User: What surface of this bacteriohemerythrin from Hyphomicrobiales does the antibody Fv cover?
Target: MHPALPLGVPEMDADHAALEAMLDRVPHTRDEDLPALYAAIEAEVTSHFAREDVLMEAARVPVLDCHRIRHRELLDAIAARRPTERTSPDALRRTFAELAEAVTAHVDTVDRVTSRFLIAATAAPLEPAQAVG
Starting Fv: VH: DVQLQESGPSLVKPSQTLSLTCSVTGDSGSLFEFSWIRKFPGNRLEYMGFVFSNGFAYYNPSLKSRISITRDTSKNQYYLDLNSVTTEDTATYYCANLIENYWGQGTLVTVSA VL: DIVLTQSPATLSVTPGNSVSLSCRASQSSSNYFHWYQQKSHESPRLLIKYVSTLESGIPSRFSGSGSGTDFTLSINSVETEDFGMYFCQQEYGLEITFGGGTKLEIK

Computed backbone of the complex, before any changes:
Amino acid sequence: MHPALPLGVPEMDADHAALEAMLDRVPHTRDEDLPALYAAIEAEVTSHFAREDVLMEAARVPVLDCHRIRHRELLDAIAARRPTERTSPDALRRTFAELAEAVTAHVDTVDRVTSRFLIAATAAPLEPAQAVG
Amino acid sequence: DVQLQESGPSLVKPSQTLSLTCSVTGDSGSLFEFSWIRKFPGNRLEYMGFVFSNGFAYYNPSLKSRISITRDTSKNQYYLDLNSVTTEDTATYYCANLIENYWGQGTLVTVSA
Amino acid sequence: DIVLTQSPATLSVTPGNSVSLSCRASQSSSNYFHWYQQKSHESPRLLIKYVSTLESGIPSRFSGSGSGTDFTLSINSVETEDFGMYFCQQEYGLEITFGGGTKLEIK
């Protein structure tokens, strides 16, 4: 995971830094300890998304439903790639690399969009414009 | 790859509505925010607003009384309507996705009697 | 709203020399701050994103720096293809604004 630019929402930024730190441990983690690290990262992503959901609900972010779909997709992908007794250390390290890329993409796109609304809500409440589709 | 292309009239009379279309082609499934930006003859850029694919839109407050940005997801098209135009609305109009850095080539619209 | 003031408005330079373009925000903004180049009849071209990150395909002679209210685009050893308009752009919440531009021209 490349270093994430702060989004300007302290709770999100702290969570992203924690995830980055956990992913940065992968090259320095023994092969036999990788499954435990994977479980720890999954738990942290799950908690991070729950905290984001609370922030979005409290601020009535208009893209909440779209953001929650992306959360569910990423969590499902993480769960599907949980290591088994047959997962080689090399395969698991590739899975960590894919996970790091997916988390980075989520932060740089979905979280970036959401942070704009959260920042606007703390500066002054916004009334969304009506669009007719 | 993703391509954005603006289309619409090049000449609009004062007091009419300027209507433009942004057509999006290519692998655009990850894109869900589309913006309109314009460049005036003096090379000043103005951000006009955006629409999400779910229909939520945000408008620059300076334009809010005259602007509408909408979409048709079945056609993968995004629309700009600017009401009650004057000669000061003469500009090159761009559609863009600023998150992933895609820009249309722009379309010049002249407002003239 | 946040006003971006670019200076100078016009900068004349001999190719091979280095220059710096300034952009000042009227109030502190996020690090969601970008630099664009625009040549006649072209769309804006992203050069630098997030203050200092070089966009893919952009020559390394371009660099960005700054924080808070003061941001700088630097061009080391200007080449003839670098002449044109340069715009800063910021994002804070839902507000997106552009600077007034700096024209880089041959001396």
């Amino acid at each position: 995971m490349h270093p994430a630019l702060p989004l300007g929402v302290p709770e999100m930024d702290a969570d992203h830094a924690a995830l980055e730190a956990m992913l940065d441990r992968v090259p320095h983690t023994r092969d036999e300890d990788l499954p435990a690290l994977y479980a720890a990262i999954e738990a942290e992503v799950t908690s991070h998304f729950a905290r984001e959901d609370v922030l979005m609900e409290a601020a009535r972010v208009p893209v909440l439903d779209c953001h929650r779909i992306r959360h569910r997709e990423l969590l499902d992908a993480i769960a599907a790639r949980r290591p088994t007794e047959r997962t080689s250390p090399d395969a698991l390290r590739r899975t960590f690399a894919e996970l790091a890329e997916a988390v980075t993409a989520h932060v740089d796109t979905v979280d970036r969009v959401t942070s704009r609304f959260l920042i606007a809500a703390t500066a002054a409440p916004l009334e969304p414009a009506q669009a007719v589709g | 790859d993703v391509q954005l292309q603006e289309s619409g009239p090049s000449l609009v009379k004062p007091s009419q509505t300027l209507s433009l279309t942004c057509s999006v082609t290519g692998d655009s499934g990850s894109l869900f925010e589309f913006s309109w930006i314009r460049k005036f003859p003096g090379n000043r850029l103005e951000y006009m607003g955006f629409v999400f694919s779910n229909g939520f839109a945000y408008y620059n407050p300076s334009l809010k009384s005259r602007i509408s940005i909408t979409r048709d997801t079945s056609k993968n098209q995004y629309y700009l309507d600017l009401n009650s135009v004057t000669t000061e609305d003469t500009a090159t109009y761009y559609c863009a996705n600023l998150i992933e850095n895609y820009w249309g080539q722009g379309t010049l619209v002249t407002v003239s009697a | 709203d946040i006003v971006l003031t670019q200076s100078p408005a016009t900068l004349s330079v001999t190719p091979g020399n280095s220059v710096s373009l300034s952009c000042r925000a009227s109030q502190s903004s996020s690090n969601y701050f970008h630099w664009y180049q625009q040549k006649s009849h072209e769309s804006p071209r992203l050069l630098i994103k997030y203050v200092s990150t070089l966009e893919s395909g952009i020559p390394s002679r371009f660099s960005g720096s700054g924080s808070g209210t003061d941001f700088t685009l630097s061009i080391n050893s200007v080449e003839t293809e670098d002449f044109g308009m340069y715009f800063c752009q910021q994002e804070y919440g839902l507000e997106i604004t552009f600077g007034g531009g700096t024209k880089l021209e041959i001396k």

Model: It covers a mostly helical patch, where the target's Val63, Val113 and Phe117 lie near Arg112 and Arg116, bordered by loops. Nothing here is measured: structures and binding effects alike are a model's predictions. Numbering is sequential along each chain; binder residues are labelled heavy-chain or light-chain, and the rest are the target's. The best design so far is the reference.

User: The first trial combines heavy-chain F56L with light-chain Y50F and I96A. Heavy-chain Phe56 rests on Pro62 and Phe117, light-chain Tyr50 contacts Leu5 and hydrogen-bonds to Arg112, and light-chain Ile96 grazes Arg116. How is complex formation affected?

Model: It is predicted to be disfavoured, so the starting design stays. No reliable pose emerges. Losing a ring, a hydroxyl or aliphatic bulk could each matter, but their effects cannot be separated.

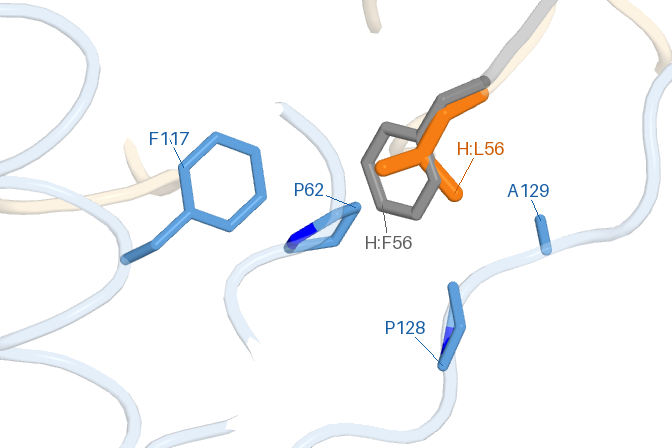
Heavy-chain F56L laid onto the earlier pose, old side chain gray and new orange, with the target's Pro62 and Phe117 in blue. Only one of the repeated predictions is pictured each time, with dashes for its possible hydrogen bonds; only those that persist from model to model count as bonds in the text.

User: Heavy-chain Gly55 just brushes Ala131. Is G55D expected to increase affinity?

Model: No; essentially no change is expected, and the reference stands. The aspartate finds no lasting partner, so its charge probably faces solvent.

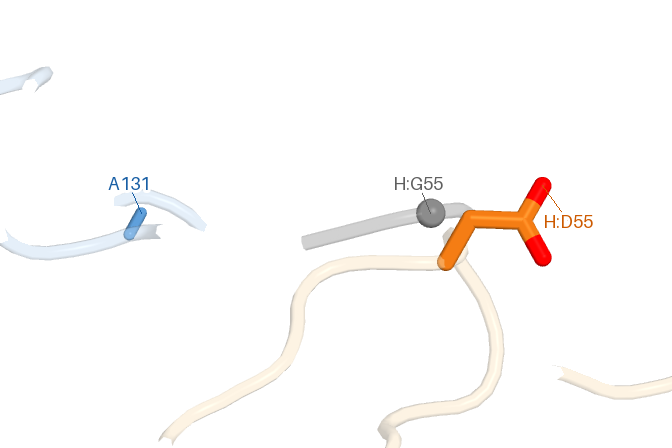
Heavy-chain G55D with the target's Ala131.

User: Heavy-chain Phe56 lies against Pro62 and Phe117. Does F56Y compromise binding?

Model: No, it's a predicted improvement and becomes the reference. Tyrosine keeps the same partners. Its hydroxyl may suit a partly exposed edge, though no new hydrogen bond explains the gain.

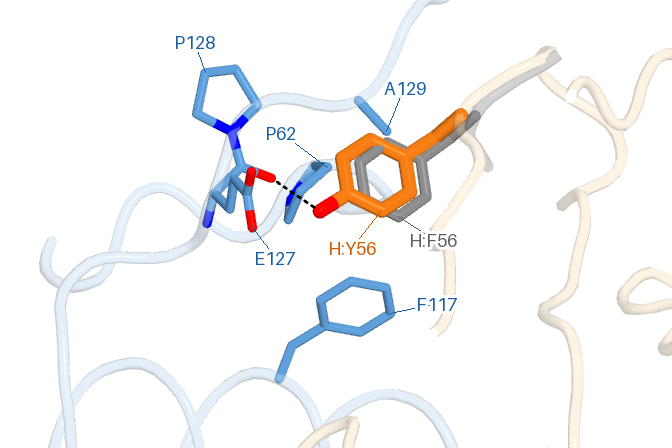
Heavy-chain F56Y with the target's Pro62, Phe117 and Ala129.

User: Heavy-chain Ser30 grazes Arg70, heavy-chain Leu31 has no stable contact, and light-chain Glu91 forms salt bridges with Arg112 and Arg116. What's the verdict on heavy-chain S30G and L31I with light-chain E91D?

Model: Favourable: predicted binding improves, and all three carry forward. Heavy-chain Gly30 and Ile31 skim Arg70. Light-chain Asp91 gives up the salt bridges but lies against Arg116, which its backbone and that of light-chain Gly93 now hydrogen-bond. Those bonds may compensate, but no substitution can be credited alone.

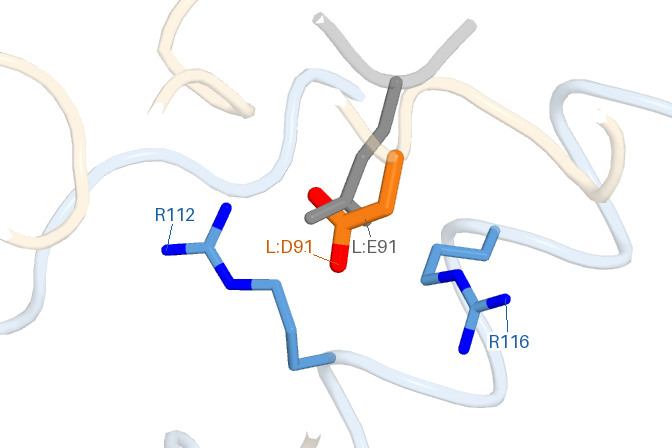
Light-chain E91D with the target's Arg112 and Arg116.

User: Heavy-chain Tyr58, in CDR-H2, has no steady hold on the target. Does Y58L weaken binding?

Model: Yes, severely, the prediction says, so it is dropped. Leucine reaches Phe117, but heavy-chain Phe50 loses that residue, and light-chain Asn31 and Tyr32 lose contacts with Pro6 and Arg116, respectively. The tyrosine may brace the surrounding binding loops.

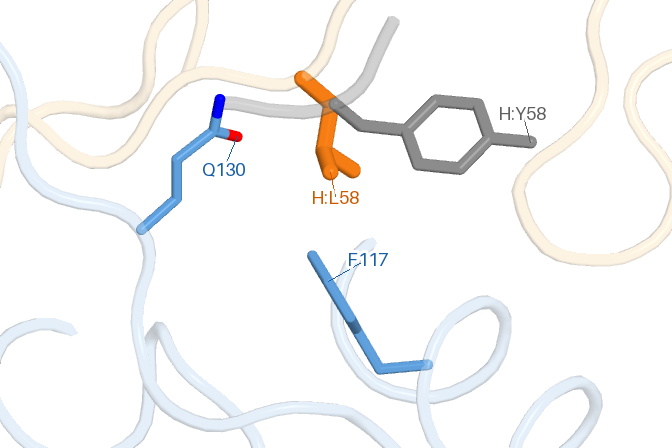
Heavy-chain Y58L with the target's Phe117 and Gln130.

User: Heavy-chain Phe32 meets Arg70 and Val110, heavy-chain Phe52 covers Val63, Cys66, Val113 and Phe117, and light-chain Val51 has no regular partner. Would heavy-chain F32P and F52L with light-chain V51A be expected to raise or lower binding?

Model: Raise it, most likely, making this the reference. Heavy-chain Pro32 only grazes Cys66, heavy-chain Leu52 keeps Phe117, and light-chain Ala51 stays uninvolved. Meanwhile heavy-chain Ile31 settles against Val63, Cys66 and Val110. Removing the rings plausibly makes room for it, although the substitutions are not tested separately.

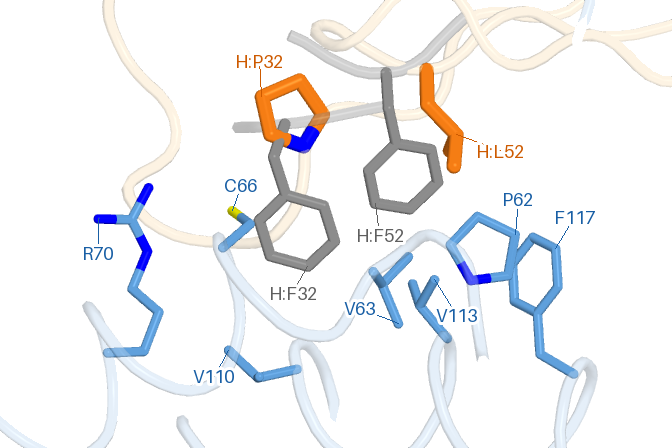
Heavy-chain F52L and F32P with the target's Val63, Cys66, Val110 and Phe117.

User: The backbone of heavy-chain Gly30 now hydrogen-bonds to Arg70. Predict the effect of G30W on complex formation.

Model: It is predicted to be disfavoured, and glycine stays. Tryptophan spreads over Cys66, Arg70 and Val110, but the backbone bond goes and heavy-chain Ile31 loses Val110. The ring seems to compete with its neighbour.

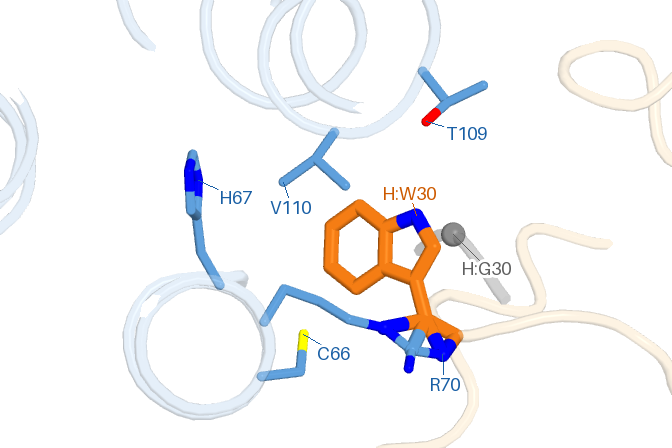
Heavy-chain G30W with the target's Cys66, Arg70 and Val110.

User: Heavy-chain Gly29 also bonds to Arg70 through its backbone. Light-chain Asn31 hydrogen-bonds to Arg112 and the Pro6 backbone, while light-chain Phe33 has no steady contact. Should heavy-chain G29I with light-chain N31K and F33L increase affinity?

Model: No; it is expected to stay about level, leaving the reference in place. Heavy-chain Ile29 meets Thr109, and neither new light-chain residue holds the target. The heavy-chain Ser28 backbone picks up Arg70 and light-chain Asp91 pairs with Arg112, perhaps offsetting the lost bonds.

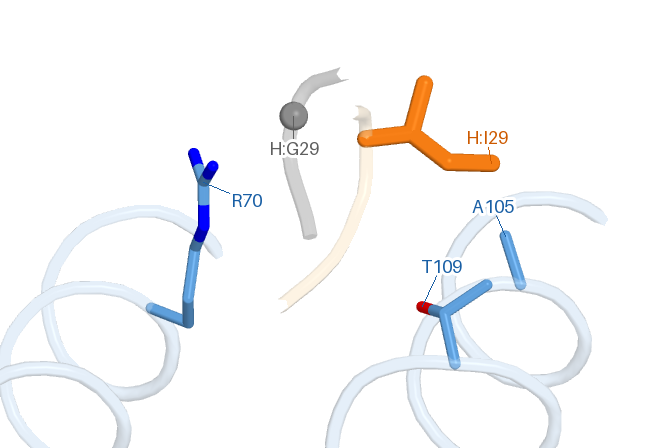
Heavy-chain G29I with the target's Arg70 and Thr109.

User: Light-chain Ser29, in CDR-L1, makes no lasting target contact. Does S29V compromise binding?

Model: No, it roughly matches the reference in the prediction and is not adopted. Valine also stays clear of the target, which probably explains the indifference.

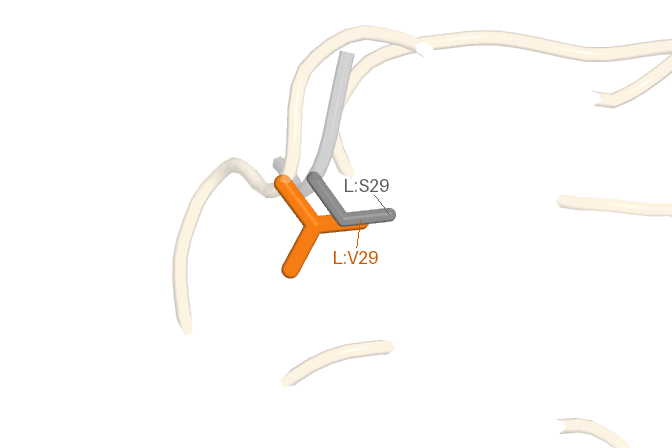
Light-chain S29V, with no target residue near enough to draw.

User: Heavy-chain Gly30 bonds to Arg70. Light-chain Tyr32 nestles among Leu7, Arg112, Arg116 and Ile119, hydrogen-bonding to Arg112, Ser115 and the Leu7 backbone. Light-chain Leu94 touches Arg116, Phe117 and Ala120. What's the verdict on heavy-chain G30S with light-chain Y32S and L94H?

Model: Unfavourable, with far weaker predicted binding, so none is kept. The pose shifts: heavy-chain Ser30 disengages, light-chain Ser32 only skims Arg112, and light-chain His94 trades Phe117 for Ile119 and a bond to the Arg116 backbone. Heavy-chain Ile31 leaves Val63, Cys66 and Val110. Losing the well-connected tyrosine is a plausible cause, but it is not isolated.

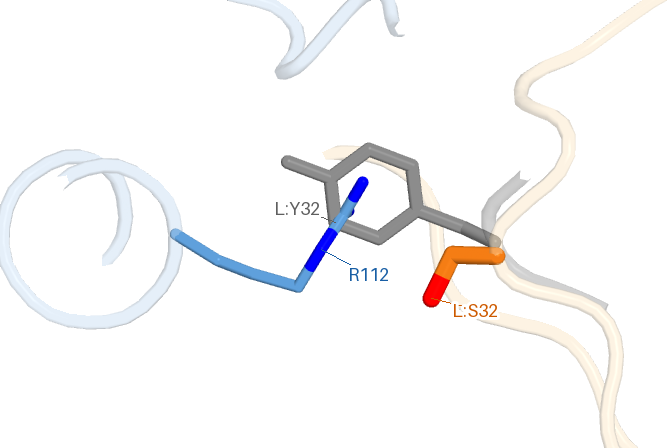
Light-chain Y32S with the target's Arg112, the old binder laid onto the new pose.

User: Does heavy-chain G30S alone, replacing the glycine bonded to Arg70, weaken binding?

Model: Yes, the model predicts so, and the reference holds. Serine keeps the backbone bond, and light-chain Tyr50 even gains one to Arg112, so contacts don't explain the drop. Since tryptophan also fares worse, the loop may need a shape that glycine adopts most easily.

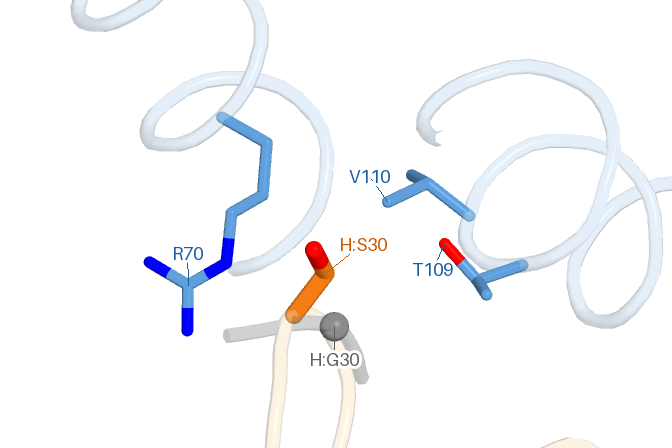
Heavy-chain G30S with the target's Arg70, Thr109 and Val110.

User: Heavy-chain Asn54 hydrogen-bonds to the Pro62 backbone, light-chain Tyr92 leans on Ile119, and light-chain Leu94 spans Arg116, Phe117 and Ala120. Would heavy-chain N54H with light-chain Y92M and L94Y be expected to raise or lower binding?

Model: Lower it, most likely by a lot, so the set is discarded. Heavy-chain His54 and light-chain Met92 preserve the old contacts, but light-chain Tyr94 retains only Phe117, and light-chain Asn31 loses its bond to Pro6. A ring may fit poorly where leucine sat, though the other substitutions could contribute.

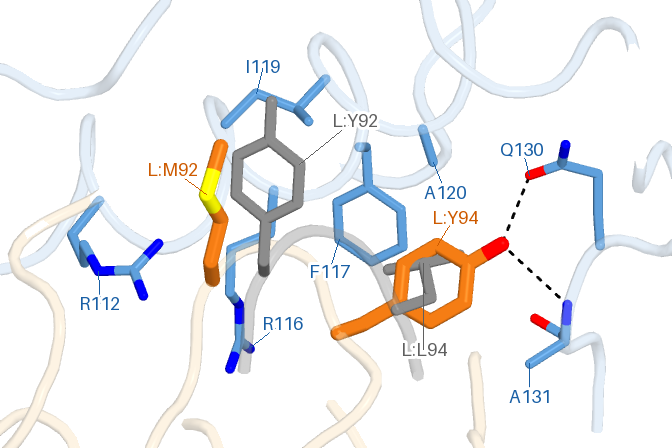
Light-chain L94Y and Y92M with the target's Arg116, Phe117, Ile119 and Ala120.

User: Heavy-chain Gly30 holds Arg70, heavy-chain Ile31 sits among Val63, Cys66, His67, Val110 and Val113, and light-chain Glu55 has no stable partner. Predict complex formation for heavy-chain G30S and I31L with light-chain E55A.

Model: It is predicted to be disfavoured; the reference is unchanged. Heavy-chain Ser30 still bonds to Arg70, heavy-chain Leu31 loses only His67, and light-chain Ala55 remains idle. Arg112 gains bonds from light-chain His34 and Tyr50, without rescuing the design. G30S, unfavourable alone, could account for the decline.

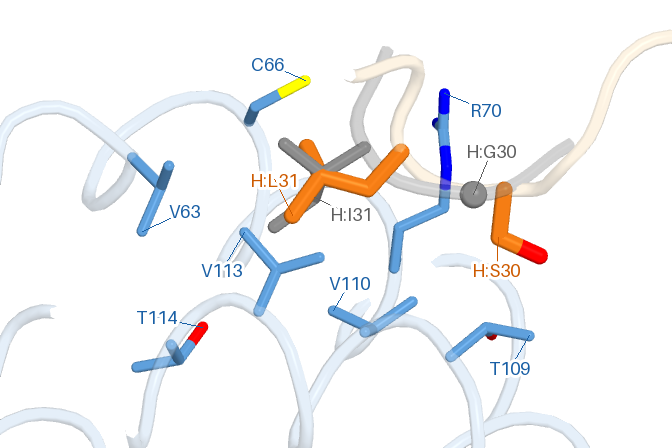
Heavy-chain I31L and G30S with the target's Val63, Cys66, Arg70 and Val110.

User: Is heavy-chain I31L by itself, in that same cluster around Val63 and Val110, expected to increase affinity?

Model: No; little change is expected, and isoleucine stays. Leucine keeps every partner except His67, suggesting that this hydrophobic patch accepts either shape. That also points away from I31L as the cause of the previous decline.

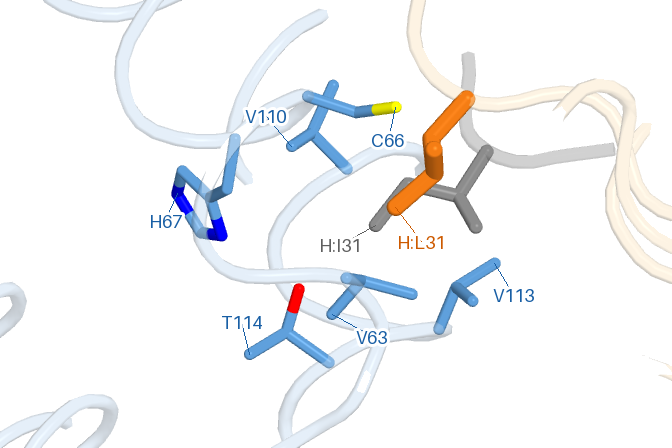
Heavy-chain I31L with the target's Val63, Cys66, His67, Val110 and Val113.

User: Heavy-chain Ile99, in CDR-H3, rests on Val113. Does I99F compromise binding?

Model: Yes, predicted binding suffers, and it is not kept. Phenylalanine retains Val113 and adds Arg112 and Arg116. It may crowd arginines that other binder residues engage, but the contacts alone don't account for the loss.

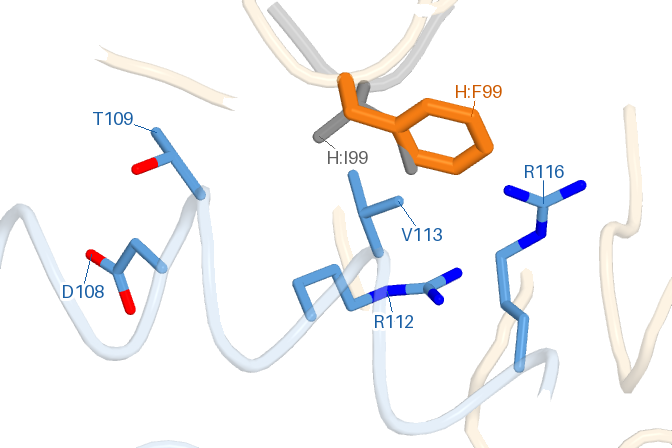
Heavy-chain I99F with the target's Arg112, Val113 and Arg116.

User: Which design is best overall?

Model: The one carrying heavy-chain S30G, L31I, F32P, F52L and F56Y with light-chain V51A and E91D. It is predicted to bind far better than the start, with a confidently modelled interface.
Final Fv: VH: DVQLQESGPSLVKPSQTLSLTCSVTGDSGGIPEFSWIRKFPGNRLEYMGFVLSNGYAYYNPSLKSRISITRDTSKNQYYLDLNSVTTEDTATYYCANLIENYWGQGTLVTVSA VL: DIVLTQSPATLSVTPGNSVSLSCRASQSSSNYFHWYQQKSHESPRLLIKYASTLESGIPSRFSGSGSGTDFTLSINSVETEDFGMYFCQQDYGLEITFGGGTKLEIK

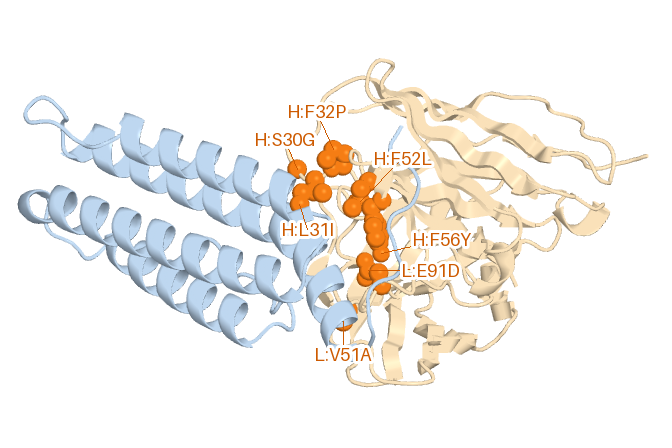
The final complex, target pale blue and binder pale orange, with side chains that differ from the start as orange spheres.

User: What does this target want from a binder?

Model: The predictions favour a branched aliphatic residue at heavy-chain 31 against Val63, Cys66, Val110 and Val113, beside a glycine at heavy-chain 30 whose backbone meets Arg70. Phe117 takes a hydrophobic surround of heavy-chain Phe50, Leu52 and Tyr56 and light-chain Leu94, with tyrosine preferred to phenylalanine at heavy-chain 56.

In the best model, Arg116 pairs with heavy-chain Glu33 and the light-chain Gly93 backbone, while light-chain Asn31, Tyr32 and Tyr50 gather around Arg112 and the N-terminal loop. The light-chain tyrosines and Leu94 look worth keeping, though they are only replaced in combinations.

The predictions argue against serine or tryptophan at heavy-chain 30, phenylalanine at heavy-chain 99, and exchanging heavy-chain Tyr58 for leucine. Extra contacts alone do not ensure better predicted binding here.